# Editing a nanobody against a nuclear transport factor 2 family protein

The starting design is a nanobody that sets all three binding loops, CDR1, CDR2 and CDR3, against a nuclear transport factor 2 family protein from a Chloroflexota bacterium. All structures and binding effects here are computed, not measured.

Target sequence: MQLSGDDRTAIQDLVSRYNMAHDTDDVDGWLDTFTEDATFITGRSRREGHAELREFFLHGGERLPNVRHITYNSVFEPIEGESERVMMHSDLLVFRADDPPVLVLTRRYHDTLRRDGGEWRFERREITAD

Starting nanobody: QVQLVESGGGSVQAGGSLRLSCAASGKISDGFSVGWFRQAPGKEREGVAALVVGIRETYYADSVKGRFTVSLDNAKNTVYLQMNSLKPEDTALYYCAALDVLGIGLSKPSPDHYWGQGTQVTVSA

Predicted starting complex, target first:
Amino acid sequence: MQLSGDDRTAIQDLVSRYNMAHDTDDVDGWLDTFTEDATFITGRSRREGHAELREFFLHGGERLPNVRHITYNSVFEPIEGESERVMMHSDLLVFRADDPPVLVLTRRYHDTLRRDGGEWRFERREITAD
Amino acid sequence: QVQLVESGGGSVQAGGSLRLSCAASGKISDGFSVGWFRQAPGKEREGVAALVVGIRETYYADSVKGRFTVSLDNAKNTVYLQMNSLKPEDTALYYCAALDVLGIGLSKPSPDHYWGQGTQVTVSA
């Protein structure tokens, strides 16, 4: 099943809200981009549900000023028989917005998105080095 | 998948220097944070120094800035900590650490970290 143009726009907004919330230390806004039962996979770790995600956000590491998360090159993969879920893969670029700006790292996202009550959220988000 | 082995710890008088080494046995890619934590008796493990592989950006705890230098030799897959002007307060068990994702800055210990077994540094007055 192909996503509608409205779905694609809503998902792009979701991705932007995730990054903006992260970069402005907005834990509630960041959590709102995830379903309540979401899984978040980072390297060796798997976190499940908003409580574990909140802990990761608040206590996972030093919060540096001027960090920007930029997600681009999103490619969707339909899930057979599913109209309320889609897989998405994208590039993550992380910059430090110094003078000059510095590209710090690149990663890939591998996501399952779920639509609940007309709203798209991350049901599963995995970050990989490649 | 990454194994880390520290060496170079020991005893030294205040004002002295030590160089810690950490040999890695797995791949450390661009964007990994590699570095050092320490734990004094009765204290929590704390970040000391970190380096982001690729761009080689470095981060230091305020207590060690100007005295400690972290570096990486890619050819040897080895992380170093040069410790100069050592103080008794630097006495601790020092751990090499690597973090696969989102390792900008100093971090708290995390389930995502790969850890070495630790090497003792003792600084006498």
């Amino acid at each position: 099943m192909q996503l509608s143009g409205d779905d694609r726009t809503a998902i792009q907004d979701l991705v932007s809200r995730y990054n903006m919330a992260h970069d402005t230390d907005d834990v509630d806004g960041w959590l709102d981009t995830f379903t309540e039962d979401a899984t978040f996979i980072t390297g060796r770790s798997r976190r499940e549900g908003h409580a574990e995600l909140r802990e990761f956000f608040l206590h996972g590491g030093e919060r540096l000023p001027n960090v920007r998360h930029i997600t681009y090159n999103s490619v969707f993969e339909p899930i057979e028989g599913e109209s309320e879920r889609v897989m998405m893969h994208s590039d993550l670029l992380v910059f430090r917005a110094d003078d000059p700006p510095v590209l710090v790292l690149t990663r890939r996202y591998h996501d399952t998105l779920r639509r609940d009550g007309g709203e798209w959220r991350f049901e599963r988000r995995e970050i990989t080095a490649d | 998948q990454v194994q880390l082995v520290e060496s170079g710890g020991g005893s030294v008088q205040a004002g002295g220097s030590l160089r810690l080494s950490c040999a890695a046995s797995g791949k450390i890619s661009d964007g990994f944070s590699v570095g050092w934590f320490r734990q004094a008796p009765g204290k929590e493990r704390e970040g000391v120094a970190a380096l982001v592989v690729g761009i080689r950006e470095t981060y230091y705890a305020d207590s060690v800035k100007g005295r400690f230098t972290v570096s990486l030799d890619n050819a040897k897959n080895t992380v170093y900590l040069q410790m100069n002007s050592l103080k008794p307060e630097d006495t601790a068990l020092y751990y090499c650490a690597a973090l696969d994702v989102l390792g900008i800055g100093l971090s708290k210990p995390s389930p995502d970290h790969y850890w070495g077994q630790g090497t003792q540094v003792t600084v006498s007055a």

Numbering runs sequentially along each chain, without an antibody scheme. In CDR1, the backbones of Asp30 and Gly31 hydrogen-bond to target Arg107. In CDR2, Ile55 and Tyr59 rest on target Val104 and Leu64, while Glu57 forms a salt bridge with target Arg96. CDR3 reaches target Glu62, Leu64, Val104 and Arg107, along with the stretch from Thr42 to Arg47.

## Step 1: I55R

Q: What happens when CDR2's Ile55 becomes arginine?

A: I55R is predicted to weaken binding. Ile55 lies against target Val104, a nonpolar partner that probably suits a charged side chain poorly. The variant cannot be placed reliably, so its contacts are unknown.

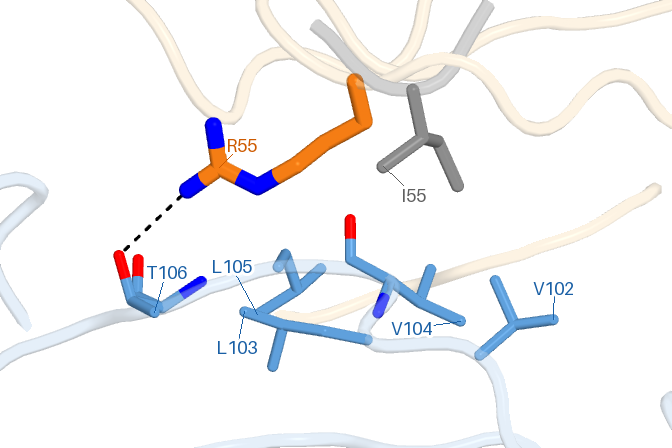
I55R near target Val102 to Thr106, with the old side chain gray, the new one orange and target residues blue. Dashes in these pictures mark polar contacts in a single prediction; the description keeps to bonds found in a majority of the models.

## Step 2: D112S

Q: How does serine fare in place of CDR3's Asp112?

A: D112S is predicted to weaken binding. Asp112 hydrogen-bonds to target Thr42, Ser45 and the Arg44 backbone, and forms a salt bridge with target Arg47. The new pose is uncertain, but a short, neutral serine cannot supply that charge pairing, which may explain the loss.

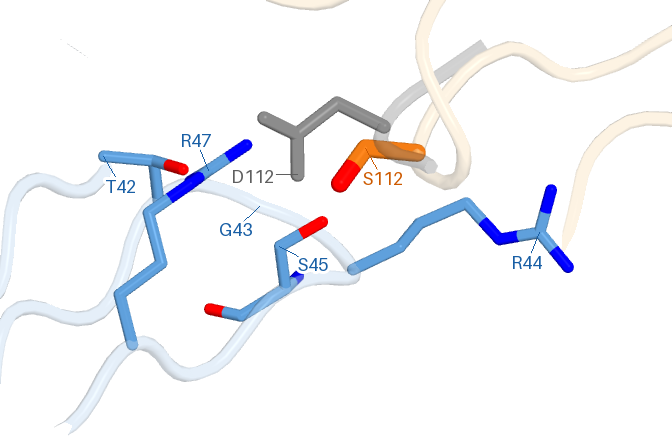
D112S laid onto the earlier pose, beside target Thr42, Ser45 and Arg47.

## Step 3: F32Y/Y114E

Q: What follows from tyrosine at 32 in CDR1 and glutamate at 114 in CDR3?

A: Weaker binding is predicted for F32Y/Y114E. Beforehand, Phe32 grazes target Arg107 and Tyr114 leans on target Arg44. Glutamate could attract arginine but gives up the ring's flat surface. No dependable pose emerges, and neither edit can be singled out.

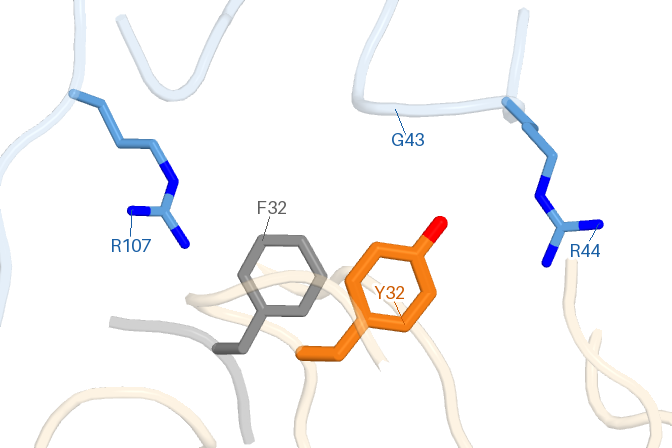
F32Y with target Gly43, Arg44 and Arg107.

## Step 4: S110Y/Y114N

Q: What if CDR3 takes tyrosine at 110 and asparagine at 114?

A: S110Y/Y114N is predicted to weaken binding. Ser110 has no lasting target contact, whereas Tyr114 covers target Arg44. Losing that ring is again a plausible cost, though the paired edit and an unresolved pose leave this open.

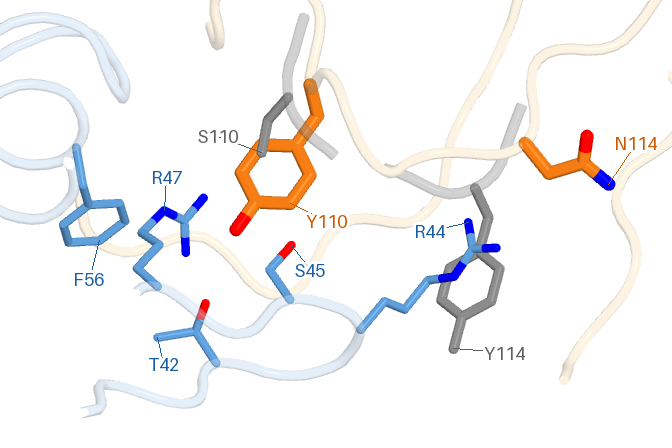
S110Y/Y114N laid onto the earlier pose, near target Arg44, Arg47 and Phe56.

## Step 5: T58K/K108A

Q: What comes of adding a lysine to CDR2 and removing one from CDR3?

A: The prediction for T58K/K108A is weaker binding. Thr58 makes no consistent contact, and Lys108 only skims target His59, Gly60 and Gly61. These contacts do not explain the result, and the variant's placement is uncertain.

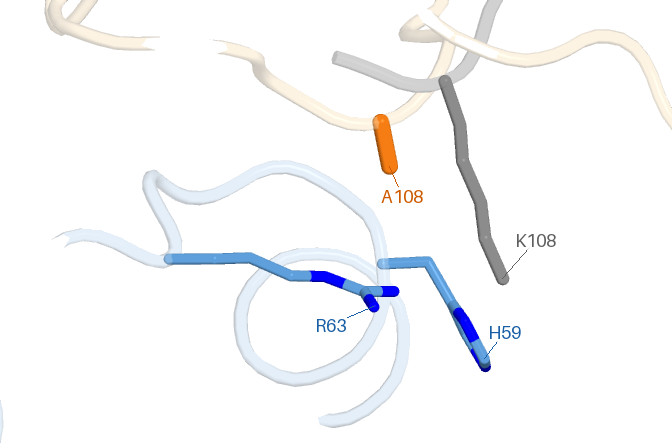
K108A with target His59 and Arg63.

## Step 6: L106I/D112P

Q: How does CDR3 respond to isoleucine at 106 and proline at 112?

A: L106I/D112P is predicted to weaken binding, so the start remains the best design so far. Leu106's backbone hydrogen-bonds to target Glu62, and Asp112 pairs with target Arg47. Proline removes the charge and constrains the loop, but without a reliable pose or separate edits, that explanation is tentative.

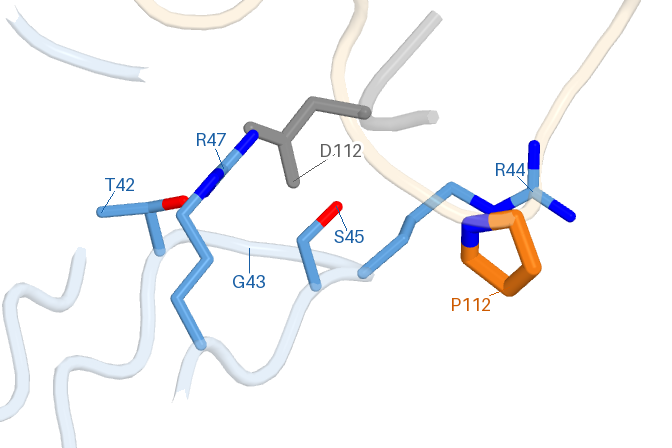
D112P laid onto the earlier pose, beside target Thr42, Ser45 and Arg47.

## Step 7: Y114W

Q: What does tryptophan do in place of CDR3's Tyr114?

A: Y114W is predicted to strengthen binding greatly and is carried forward. Both rings lie against target Arg44, but the broader indole probably offers arginine a better surface. This fits the setbacks with glutamate and asparagine here.

Elsewhere, binder Asp100 trades its hydrogen bond with target Arg107 for one to the Arg44 backbone. Binder Ser107 gains a backbone bond to target Glu62, and binder Asp112 loses its bond to target Thr42.

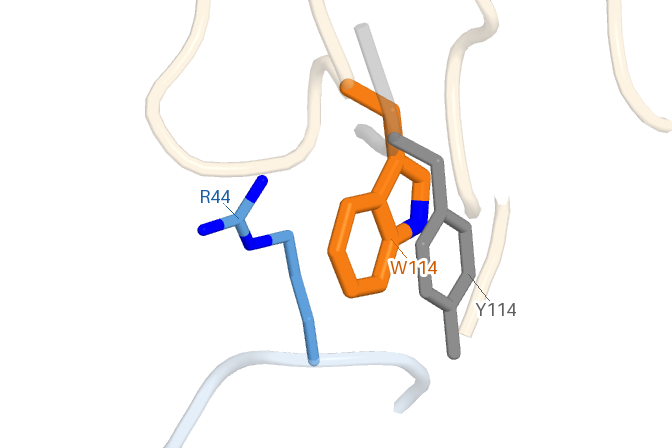
Y114W with target Arg44.

## Step 8: L102F/G103R

Q: What happens with phenylalanine at 102 and arginine at 103 in CDR3?

A: L102F/G103R is predicted to strengthen binding, and both edits join Y114W. Leu102 meets target Leu105, while Phe102 also reaches the nonpolar Leu64, Val94 and Val104. Gly103 only brushes target Glu62 and Leu64, while Arg103 hydrogen-bonds to the target's Phe56 and Gly61 backbones and lies along Glu62 and Arg63.

Together these gains seem to outweigh the nearby positive charge of target Arg63 and a lost bond from binder Asp30 to target Arg107. Neither edit can be credited alone.

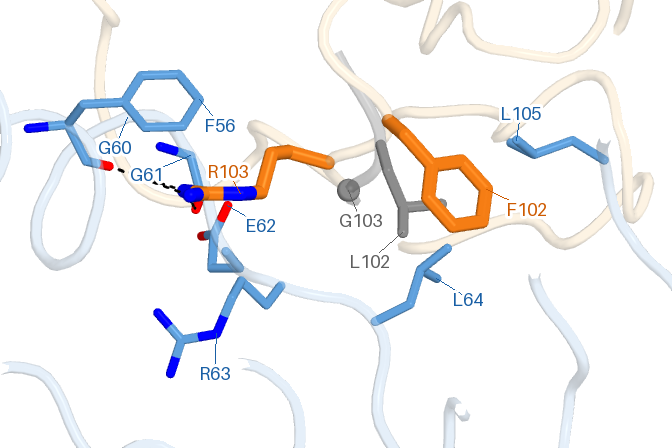
L102F/G103R with target Phe56, Gly60 to Leu64, and Leu105.

## Step 9: I55L/R103N

Q: How do leucine at 55 in CDR2 and asparagine at 103 in CDR3 fare?

A: I55L/R103N is predicted to weaken binding relative to the best design so far. Leu55 keeps isoleucine's contacts with target Leu64 and Val104 and adds Arg96. Asn103 retains only target Glu62, losing the bonds to the Phe56 and Gly61 backbones. Its shorter reach is the likelier cause.

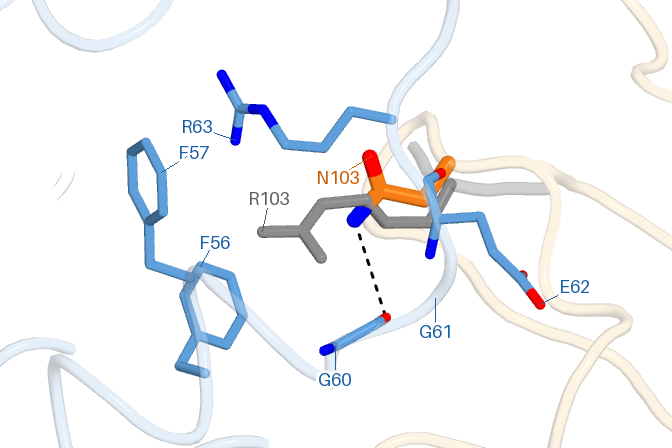
R103N with target Phe56, Gly61, Glu62 and Arg63.

## Step 10: R103P/L106I

Q: What if CDR3 takes proline at 103 and isoleucine at 106?

A: Much weaker binding is predicted for R103P/L106I. Pro103 touches target Gly61 and Arg63 but cannot donate arginine's hydrogen bonds, and Ile106 loses the backbone bond to target Glu62. Binder Val52 and Ile55 also leave target Leu64. Despite new contacts with target Val102 and His69, the pair appears to unsettle the fit along this target loop.

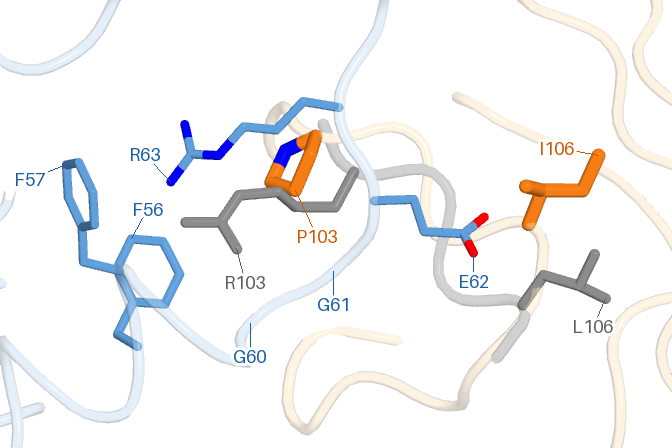
R103P/L106I with target Phe56 and Gly60 to Arg63.

## Step 11: S107F

Q: What is the effect of replacing CDR3's Ser107 with phenylalanine?

A: S107F is predicted to weaken binding. The backbone bond to target Glu62 survives, but serine's side-chain hydrogen bond gives way to a ring pressed against the glutamate. That charged partner seems to prefer a small hydrogen-bond donor.

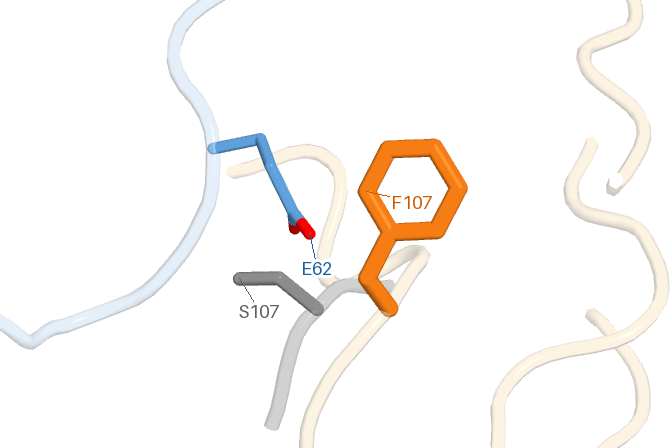
S107F with target Glu62.

## Step 12: G54W/D112M

Q: What follows from tryptophan at 54 in CDR2 and methionine at 112 in CDR3?

A: G54W/D112M is predicted to weaken binding sharply. Where Gly54 scarcely reaches target Val104, Trp54 covers Leu64, Val104 and Leu105. Met112 rests against target Arg47 and Phe56 but forfeits the Arg47 salt bridge and Ser45 hydrogen bond. Binder His113 also loses its bond to target Arg44. The added contacts, including some with target His59, apparently cannot replace these polar links.

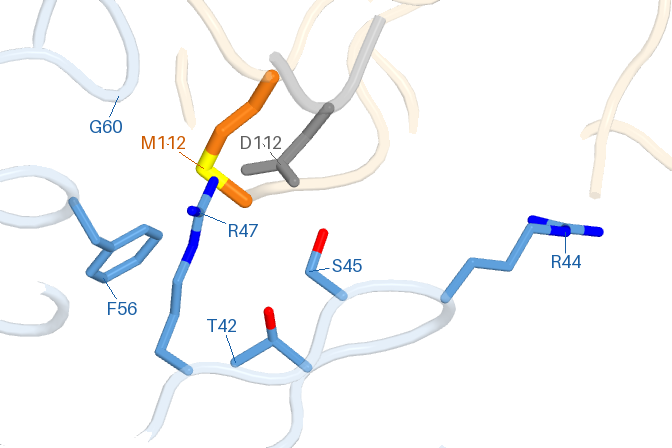
D112M with target Arg44, Ser45, Arg47 and Phe56.

## Step 13: G54E/S107T

Q: How do glutamate at 54 in CDR2 and threonine at 107 in CDR3 fare?

A: Binding is predicted to weaken with G54E/S107T. Glu54 gains a salt bridge to target Arg107, but Thr107, despite its hydroxyl, loses serine's bonds to target Glu62 and merely grazes His59 and Gly60. The pose shifts: binder Lys108 bonds to target His59, while binder Val52, Ile55 and Phe102 leave target Leu64. Either edit could drive this rearrangement.

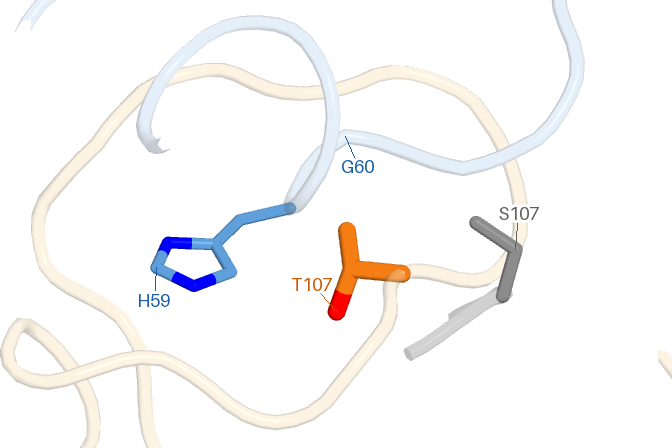
S107T near target His59 and Gly60, with the old binder laid onto the new pose.

## Step 14: G31F/S110T

Q: What happens with phenylalanine at 31 in CDR1 and threonine at 110 in CDR3?

A: G31F/S110T is predicted to strengthen binding, and both edits are kept. Before and after, position 31 only brushes target Arg107 and position 110 target Gly60, so direct contacts do not explain the gain.

The effect may be indirect. Binder Asp30 regains its bond to target Arg107 and meets Ala129, and binder Phe32 settles on target Leu64. Meanwhile, binder Phe102 leaves target Leu64, Val94 and Val104.

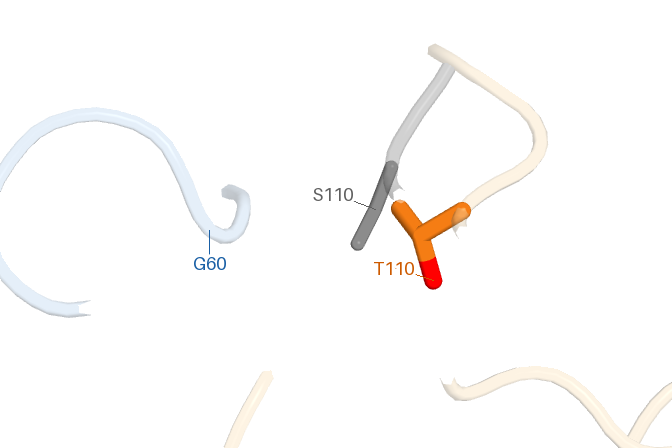
S110T with target Gly60.

## Step 15: P111D

Q: What does aspartate do in place of CDR3's Pro111?

A: P111D is predicted to leave binding about the same and is not kept. Both residues make only glancing contact with target Arg44 and Ser45, and the new charge forms no salt bridge.

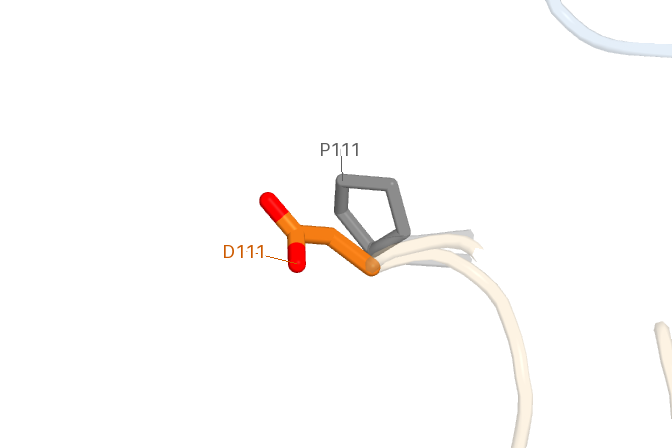
P111D, with no target residue close enough to be drawn.

## The resulting design

The best design overall carries G31F/L102F/G103R/S110T/Y114W. It is predicted to bind far more strongly than the start, with a confidently modelled interface.

Final sequence: QVQLVESGGGSVQAGGSLRLSCAASGKISDFFSVGWFRQAPGKEREGVAALVVGIRETYYADSVKGRFTVSLDNAKNTVYLQMNSLKPEDTALYYCAALDVFRIGLSKPTPDHWWGQGTQVTVSA

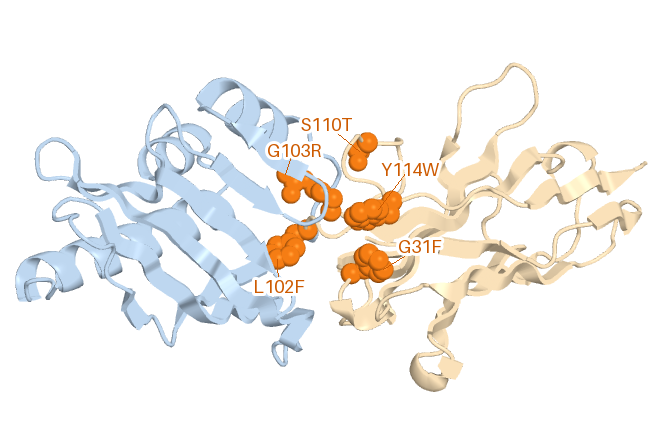
The whole final complex, with the target pale blue, the binder pale orange and side chains that differ from the start as orange spheres.

## What this target wants from a binder

The predictions favor an interface led by CDR3. At binder position 112, they favor aspartate facing target Ser45 and Arg47, and at 114, a broad aromatic ring against target Arg44. Position 103 appears to suit a long donor such as arginine, reaching the target backbone at Phe56, Gly60 and Gly61. Position 107 suits a small serine bonded to target Glu62.

Nonpolar binder residues Phe32, Val52, Ile55 and Phe102 cover the target patch around Leu64, Leu92, Val104 and Leu105. Binder Glu57 and the Asp30 backbone add polar links to target Arg96 and Arg107.

The predictions argue against arginine at 55, phenylalanine at 107 and losing the acid at 112. Less directly, paired edits warn against shortening Arg103 or removing the ring at 114. Extra contacts are not favored when they come at the cost of the polar links at 103, 107 or 112.